The target is an S-layer homology domain-containing protein from Eubacteriales.

Target sequence: MNFVVARKIMPSTGYMRYSPTAKITRAEFLMMIMKAYNIAPDLNPVDNFDDADQTEYSGYLAAAKRLKLSNGVGDNKFAPNAVITRQETFTFLYNILTLTNKLGEGEIEKKVSDFNDGNVVADWAREPMQKLISAGIIQGSDNYIIPYSNTTRAEFAQIIYNLLKK

Starting binder sequence: QVIDLSNNEDLQLFTFIFAEALIEIRGEAKSKKIKLSFAELEALIELKAKEAFRERGLEDYTFPKSYIEEQMEEFKDFVKEFQ

Predicted starting complex, target first:
Amino acid sequence: MNFVVARKIMPSTGYMRYSPTAKITRAEFLMMIMKAYNIAPDLNPVDNFDDADQTEYSGYLAAAKRLKLSNGVGDNKFAPNAVITRQETFTFLYNILTLTNKLGEGEIEKKVSDFNDGNVVADWAREPMQKLISAGIIQGSDNYIIPYSNTTRAEFAQIIYNLLKK
Amino acid sequence: QVIDLSNNEDLQLFTFIFAEALIEIRGEAKSKKIKLSFAELEALIELKAKEAFRERGLEDYTFPKSYIEEQMEEFKDFVKEFQ
């Protein structure tokens, strides 16, 4: 079906500025993934990252710290408004799948080193990424991982869709 | 095909709004221990989507009924959680 009829013609605001290539922040990604796996926010956060705010994701950041879904970026900071990278995306996903016992056994033999850019993956992201590849959860694109690239809203939407469909 | 998530801005926005609605409804239903019929879930999805479009300045936008029906079939295992 064609969705053109559902679209409103507007001057350069609102929908016309929506872009699937727009980037997503670390907090936006983490909060929505935790929601997708039914991981509740802390209602009375007592041990949070120093840069957590008083908004809706503060409780999620506290829960993520407590559950060890993230160690932050150092100095007890999470960097919630920083644009998330692909290897950060995969590391958060790996931690959540491990916590919820939904990371399956790997049968795929492809290694991170088999990708054209596998050698530029950060040391801390290598095992998470290997486990996701082995389980068939990520496959790369044209034999590239592109670990330092930013996760787009289109990629985010695809991740959420796939998580809910399972 | 109505959904090509990689090639159409409208479809990608719709996919995200649909997923967001499902997450919110699941959280509320589990919190209140509510079971939902298929028709009740469809109605709640429409309501949540309308809110999400309004928040983005897209008040005239809505999910076509056929889109909701196709997504409900694609998410049939998720839908069973409410039975």

Every structure and every effect on binding described here is computed rather than measured.

Problem. Would one expect Asp10Tyr/Thr15Ser/Tyr67Asp to bind less well than the reference, the best design so far?

Solution. Yes, weaker binding is predicted. In the binder's first helix, Thr15 packs against target Tyr161, while Asp10 only grazes the target. Tyr67, in the third helix, has no lasting contact. Losing threonine's methyl group may matter, but the variant cannot be placed reliably.

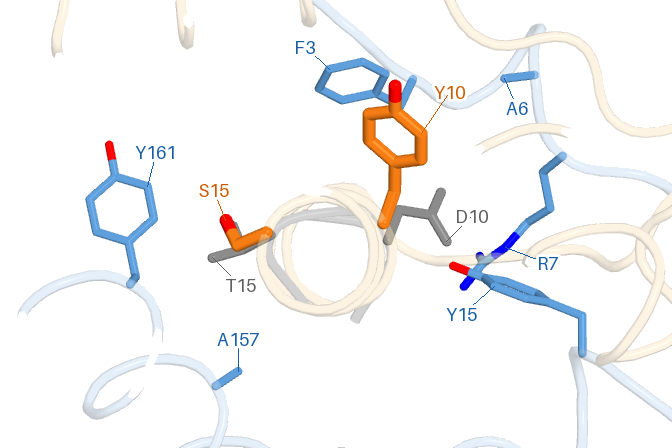
Asp10Tyr and Thr15Ser on the reference pose, old side chains gray and new ones orange, with target residues including Phe3, Tyr15 and Tyr161 in blue. The close-ups each come from a single predicted structure, whose polar contacts are dashed; some don't hold up in repeat predictions, and the text doesn't count them.

Problem. Should Glu9Arg/Leu58Ile go into an affinity-maturation round?

Solution. No; it is predicted to undermine binding. Binder Glu9 rests against target Pro20, and Leu58, in a loop, brushes target Met10 and Tyr15. Either the charge reversal or the altered branching could be responsible, and no dependable pose emerges to distinguish them.

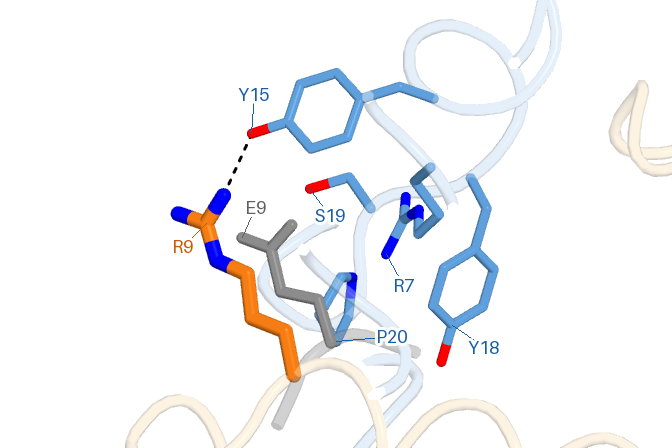
Glu9Arg near target Arg7, Tyr18 and Pro20.

Problem. Characterise the binding outcome of Leu13Met/Phe14Arg/Phe78Leu.

Solution. Impaired binding is predicted. Binder Leu13, Phe14 and Phe78 pack against target Tyr18, Phe3 and Leu164, respectively. The variant's placement is uncertain, but disturbing these hydrophobic contacts together, with a charge replacing one ring, is plausibly costly.

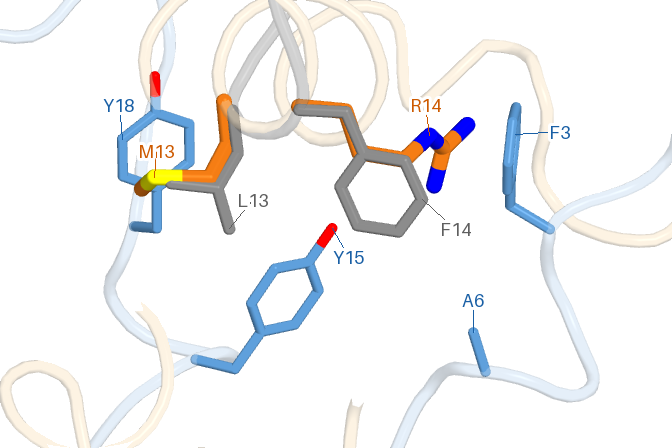
Leu13Met and Phe14Arg on the reference pose, near target Phe3 and Tyr18.

Problem. After Gln12Ala/Ala19Leu/Lys30Gln, does binding go down?

Solution. No, predicted binding goes up, and this variant becomes the reference. All three edits lie in the first helix. Ala12 keeps contact with target Ala154 but leaves Pro20. Leu19 reaches target Tyr161 as well as Ile160, plausibly covering more hydrophobic surface. Gln30 hydrogen-bonds to target Asn38, which lysine only skimmed. The pose also shifts, adding backbone hydrogen bonds to target Gln158 and Lys166, so no single edit earns the credit.

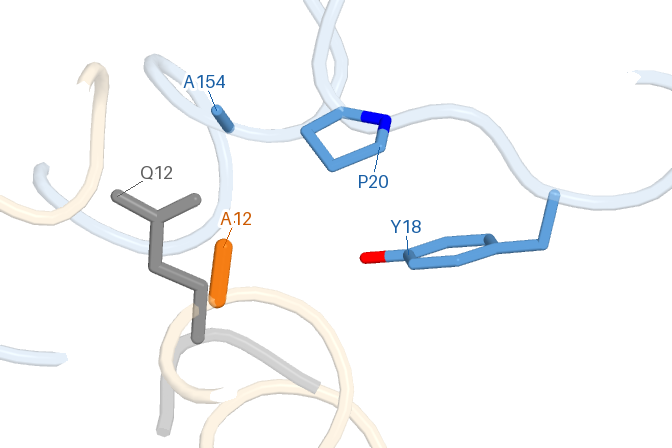
Gln12Ala beside target Tyr18, Pro20 and Ala154.

Problem. Would Phe16Met/Leu19Phe lose grip on the target?

Solution. Yes, its modelled grip loosens greatly. Binder Phe16 lies against target Tyr18, Phe156 and Ala157, and Leu19 against Ile160 and Tyr161. No trustworthy pose remains. Methionine may lack the flat face needed at 16, or a rigid ring may crowd position 19.

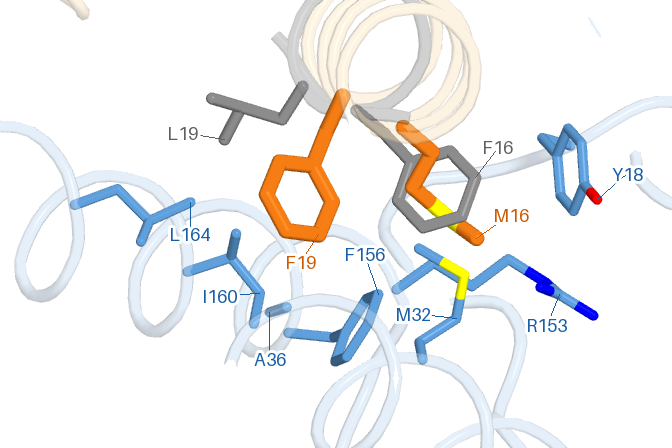
Phe16Met and Leu19Phe among target Tyr18, Met32, Phe156 and Ile160.

Problem. With Arg26Gln/Asp77Gln, is binding tightened or loosened?

Solution. Much loosened, by the look of the prediction. Binder Arg26, in the first helix, hydrogen-bonds to target Asn38 and the backbone of Lys35 and Ala36. Asp77, in the third, meets target Lys166 through packing and a backbone hydrogen bond. Glutamine may be too short at 26, although the variant's contacts are unresolved.

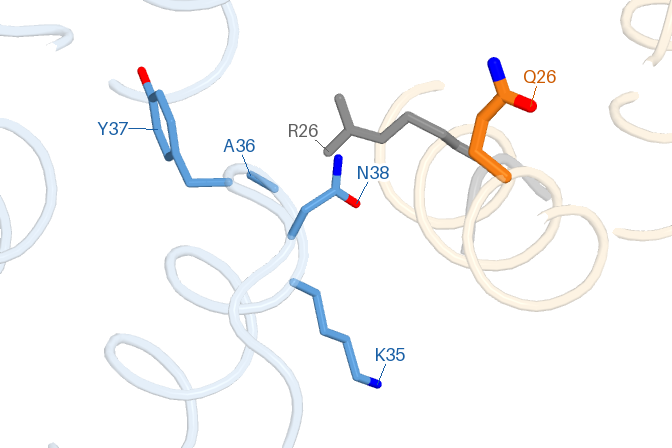
Arg26Gln on the reference pose, beside target Lys35, Ala36 and Asn38.

Problem. Would Leu5Phe/Glu9Asp/Ala12Gly be expected to bind less well than the reference?

Solution. Yes, weaker binding is predicted. Binder Leu5, in a loop, touches target Ala157 and Gln158, while Glu9 meets Pro20 and Ala12 meets Ala154. Aspartate is shorter and glycine tends to destabilise helices, so the start of the first helix may suffer. No reliable pose confirms this.

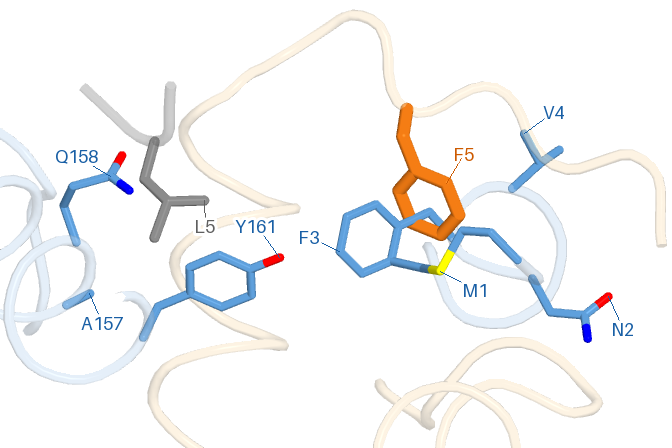
Leu5Phe on the reference pose, near target Phe3, Ala157 and Gln158.

Problem. Does Arg26Gln/Tyr67Leu belong in affinity maturation?

Solution. No; predicted binding falls sharply. In the reference, Arg26 bonds to the target around Asn38, and Tyr67 packs against target Met1. The variant finds no convincing placement. A second large loss involving Arg26Gln casts suspicion on it, though it is never tried alone.

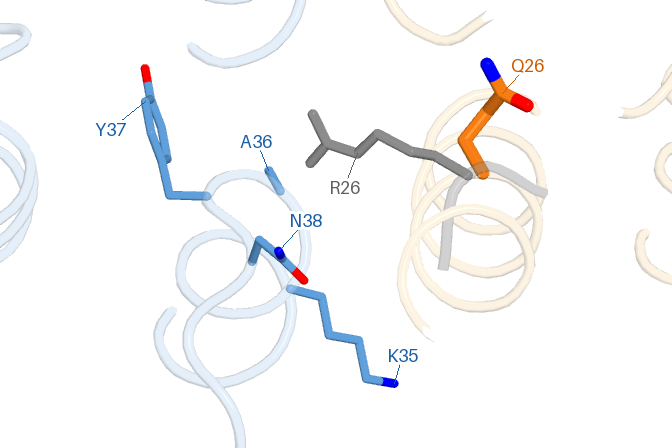
Arg26Gln beside target Lys35, Ala36, Tyr37 and Asn38.

Problem. How does binding fare with Leu5Phe/Arg26Lys/Arg56Lys?

Solution. Predicted binding is about unchanged, so the reference stays. Phe5 loses leucine's contacts, Lys26 only brushes arginine's former partners, and Lys56, in the second helix, leaves target Tyr18. In the shifted pose, binder Phe16 gains target Arg153 and Gln30 engages Asn38 more fully, perhaps compensating. Arginine's hydrogen bonds at 26 appear dispensable.

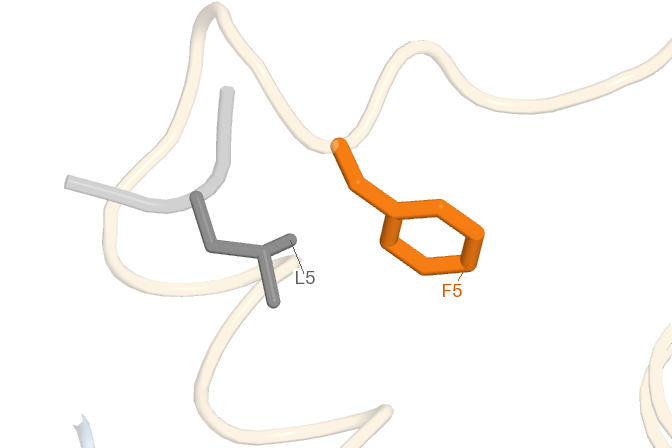
Leu5Phe with the old binder laid onto the new pose, where no target residue is close enough to draw.

Problem. After Arg26Lys/Glu70Lys, does binding drop?

Solution. No, it stays roughly level in the model, and neither edit is kept. Lys26 hydrogen-bonds to target Asn38 but gives up the backbone of Lys35 and Ala36. Lys70, in the third helix, loses glutamate's hold on target Met1. Fresh packing, including binder Phe78 against target Ala36, may offset these losses.

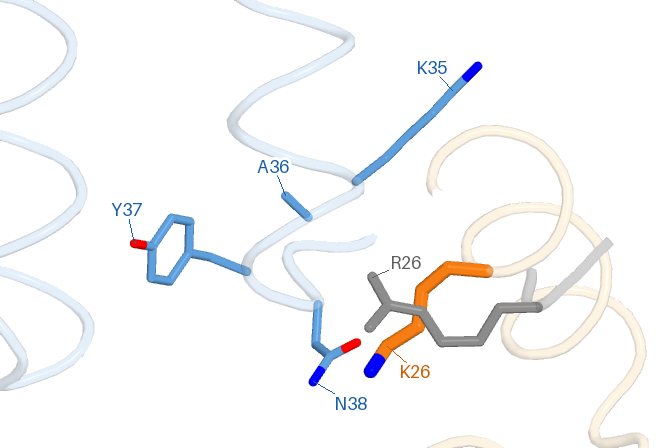
Arg26Lys beside target Lys35, Ala36 and Asn38.

Problem. Would Phe75Leu/Phe78Tyr slacken the binder's grip?

Solution. No, its predicted grip tightens greatly, making this the new reference. In the third helix, Leu75 preserves phenylalanine's contacts with target Tyr161, Leu164 and Lys165. Tyr78 keeps target Leu164 and adds packing and a backbone hydrogen bond at Ala36. Its hydroxyl is an attractive explanation, but the smaller leucine may also help the binder settle: in the shifted pose, Phe16 gains target Arg153 and Leu19 gains Ala157.

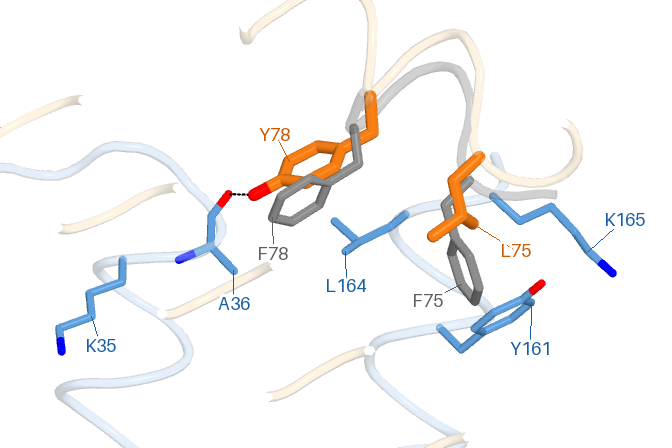
Phe75Leu and Phe78Tyr near target Ala36, Tyr161, Leu164 and Lys165, with the old binder laid onto the new pose.

Problem. Does Gly27Ser/Ala43Met tighten or loosen binding?

Solution. Seemingly neither, according to the model, so the reference stands. Neither original residue holds a steady contact. Ser27, in the first helix, only skims target Lys35 and Tyr60, and Met43, in the second, stays off the interface.

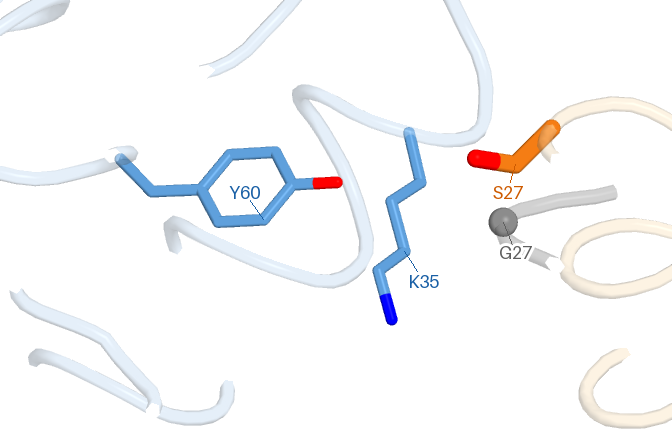
Gly27Ser near target Lys35 and Tyr60.

Problem. Would one expect Thr15Ser/Glu51His to bind less well than the reference?

Solution. Yes, far weaker binding is predicted. Ser15 loses threonine's packing against target Tyr161 and merely grazes Ala157. Position 51, in the second helix, makes no steady contact either way. The binder shifts, breaking its Glu81 salt bridge to target Lys102. Both variants containing Thr15Ser fare worse, suggesting that the methyl group matters, though an indirect effect of His51 remains possible.

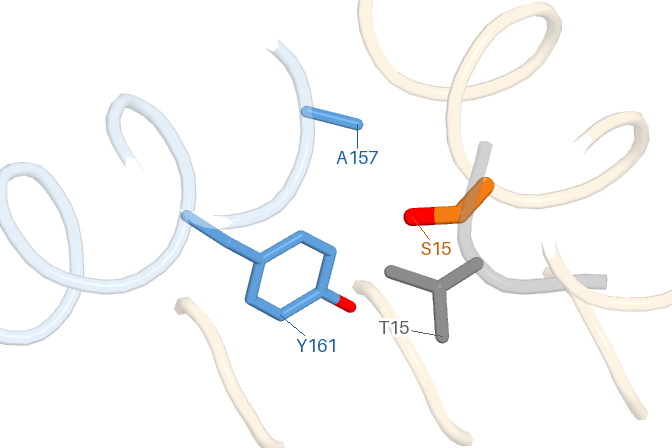
Thr15Ser beside target Ala157 and Tyr161.

Problem. Should Arg26Tyr/Arg56Lys/Gln71Phe go forward into affinity maturation?

Solution. No; it is predicted to undermine binding severely. Tyr26 still packs against target Asn38, and Lys56 against Tyr18. In the third helix, Phe71 replaces glutamine's hydrogen bond to target Tyr161 with packing alone. That exchange is a plausible cause, although binder Glu74 picks up a hydrogen bond to the same tyrosine.

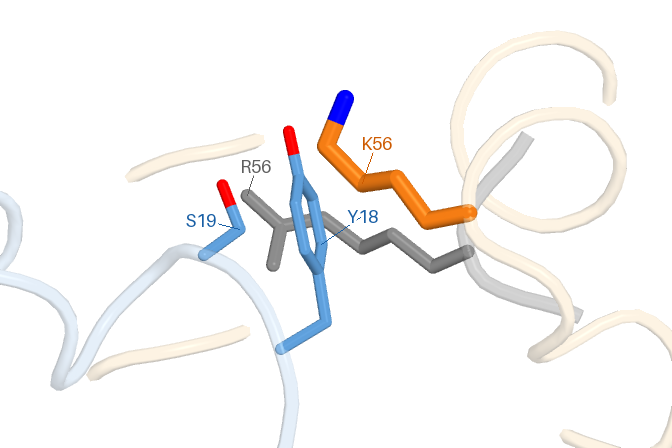
Arg56Lys near target Tyr18 and Ser19, with the old binder laid onto the new pose.

Problem. Characterise the effect of Arg26Tyr/Gly27Ala on binding.

Solution. Improved binding is predicted, and both edits are kept. Tyr26 packs against target Ala36 as well as Asn38. Ala27 adds contact with target Lys35 and may steady the helix better than glycine. Their shares cannot be separated, but tyrosine can evidently be accommodated at 26, pointing to Gln71Phe or Arg56Lys in the previous variant.

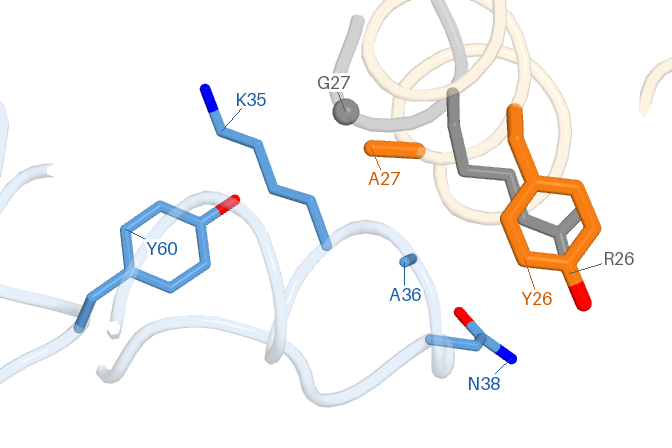
Arg26Tyr and Gly27Ala beside target Lys35, Ala36, Asn38 and Tyr60.

The best design overall carries Gln12Ala/Ala19Leu/Arg26Tyr/Gly27Ala/Lys30Gln/Phe75Leu/Phe78Tyr. Its interface is confidently modelled, and its predicted binding far exceeds that of the start.

Final binder sequence: QVIDLSNNEDLALFTFIFLEALIEIYAEAQSKKIKLSFAELEALIELKAKEAFRERGLEDYTFPKSYIEEQMEELKDYVKEFQ

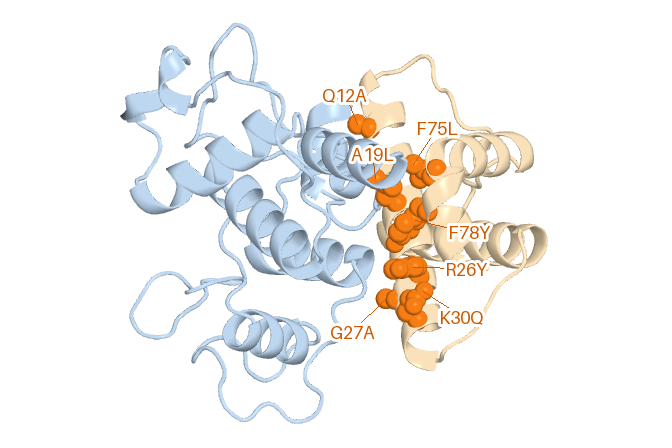
The whole final complex, target pale blue and binder pale orange, with side chains that differ from the start as orange spheres.

The predictions favor a hydrophobic core supplied by the binder's first and third helices. Phe16 covers target Met32, Arg153, Phe156 and Ala157, while the aliphatic Leu19, Ile23 and Leu75 together cover Ile160, Tyr161 and Leu164. Alongside, they favor threonine at 15, alanine at 12 and 27, glutamine at 30, and a long or large side chain at 26, which need not be charged.

Polar contacts complete the favored interface: binder Tyr78 hydrogen-bonds to the backbone of target Ala36 and Gln71 to Tyr161, while binder Glu24 and Glu74 pair with target Lys35 and Lys165. The predictions argue most consistently against serine at 15 and glutamine at 26. They also discourage Phe16Met/Leu19Phe and, more tentatively, phenylalanine at 71, with every such warning inferred from edits made in combination.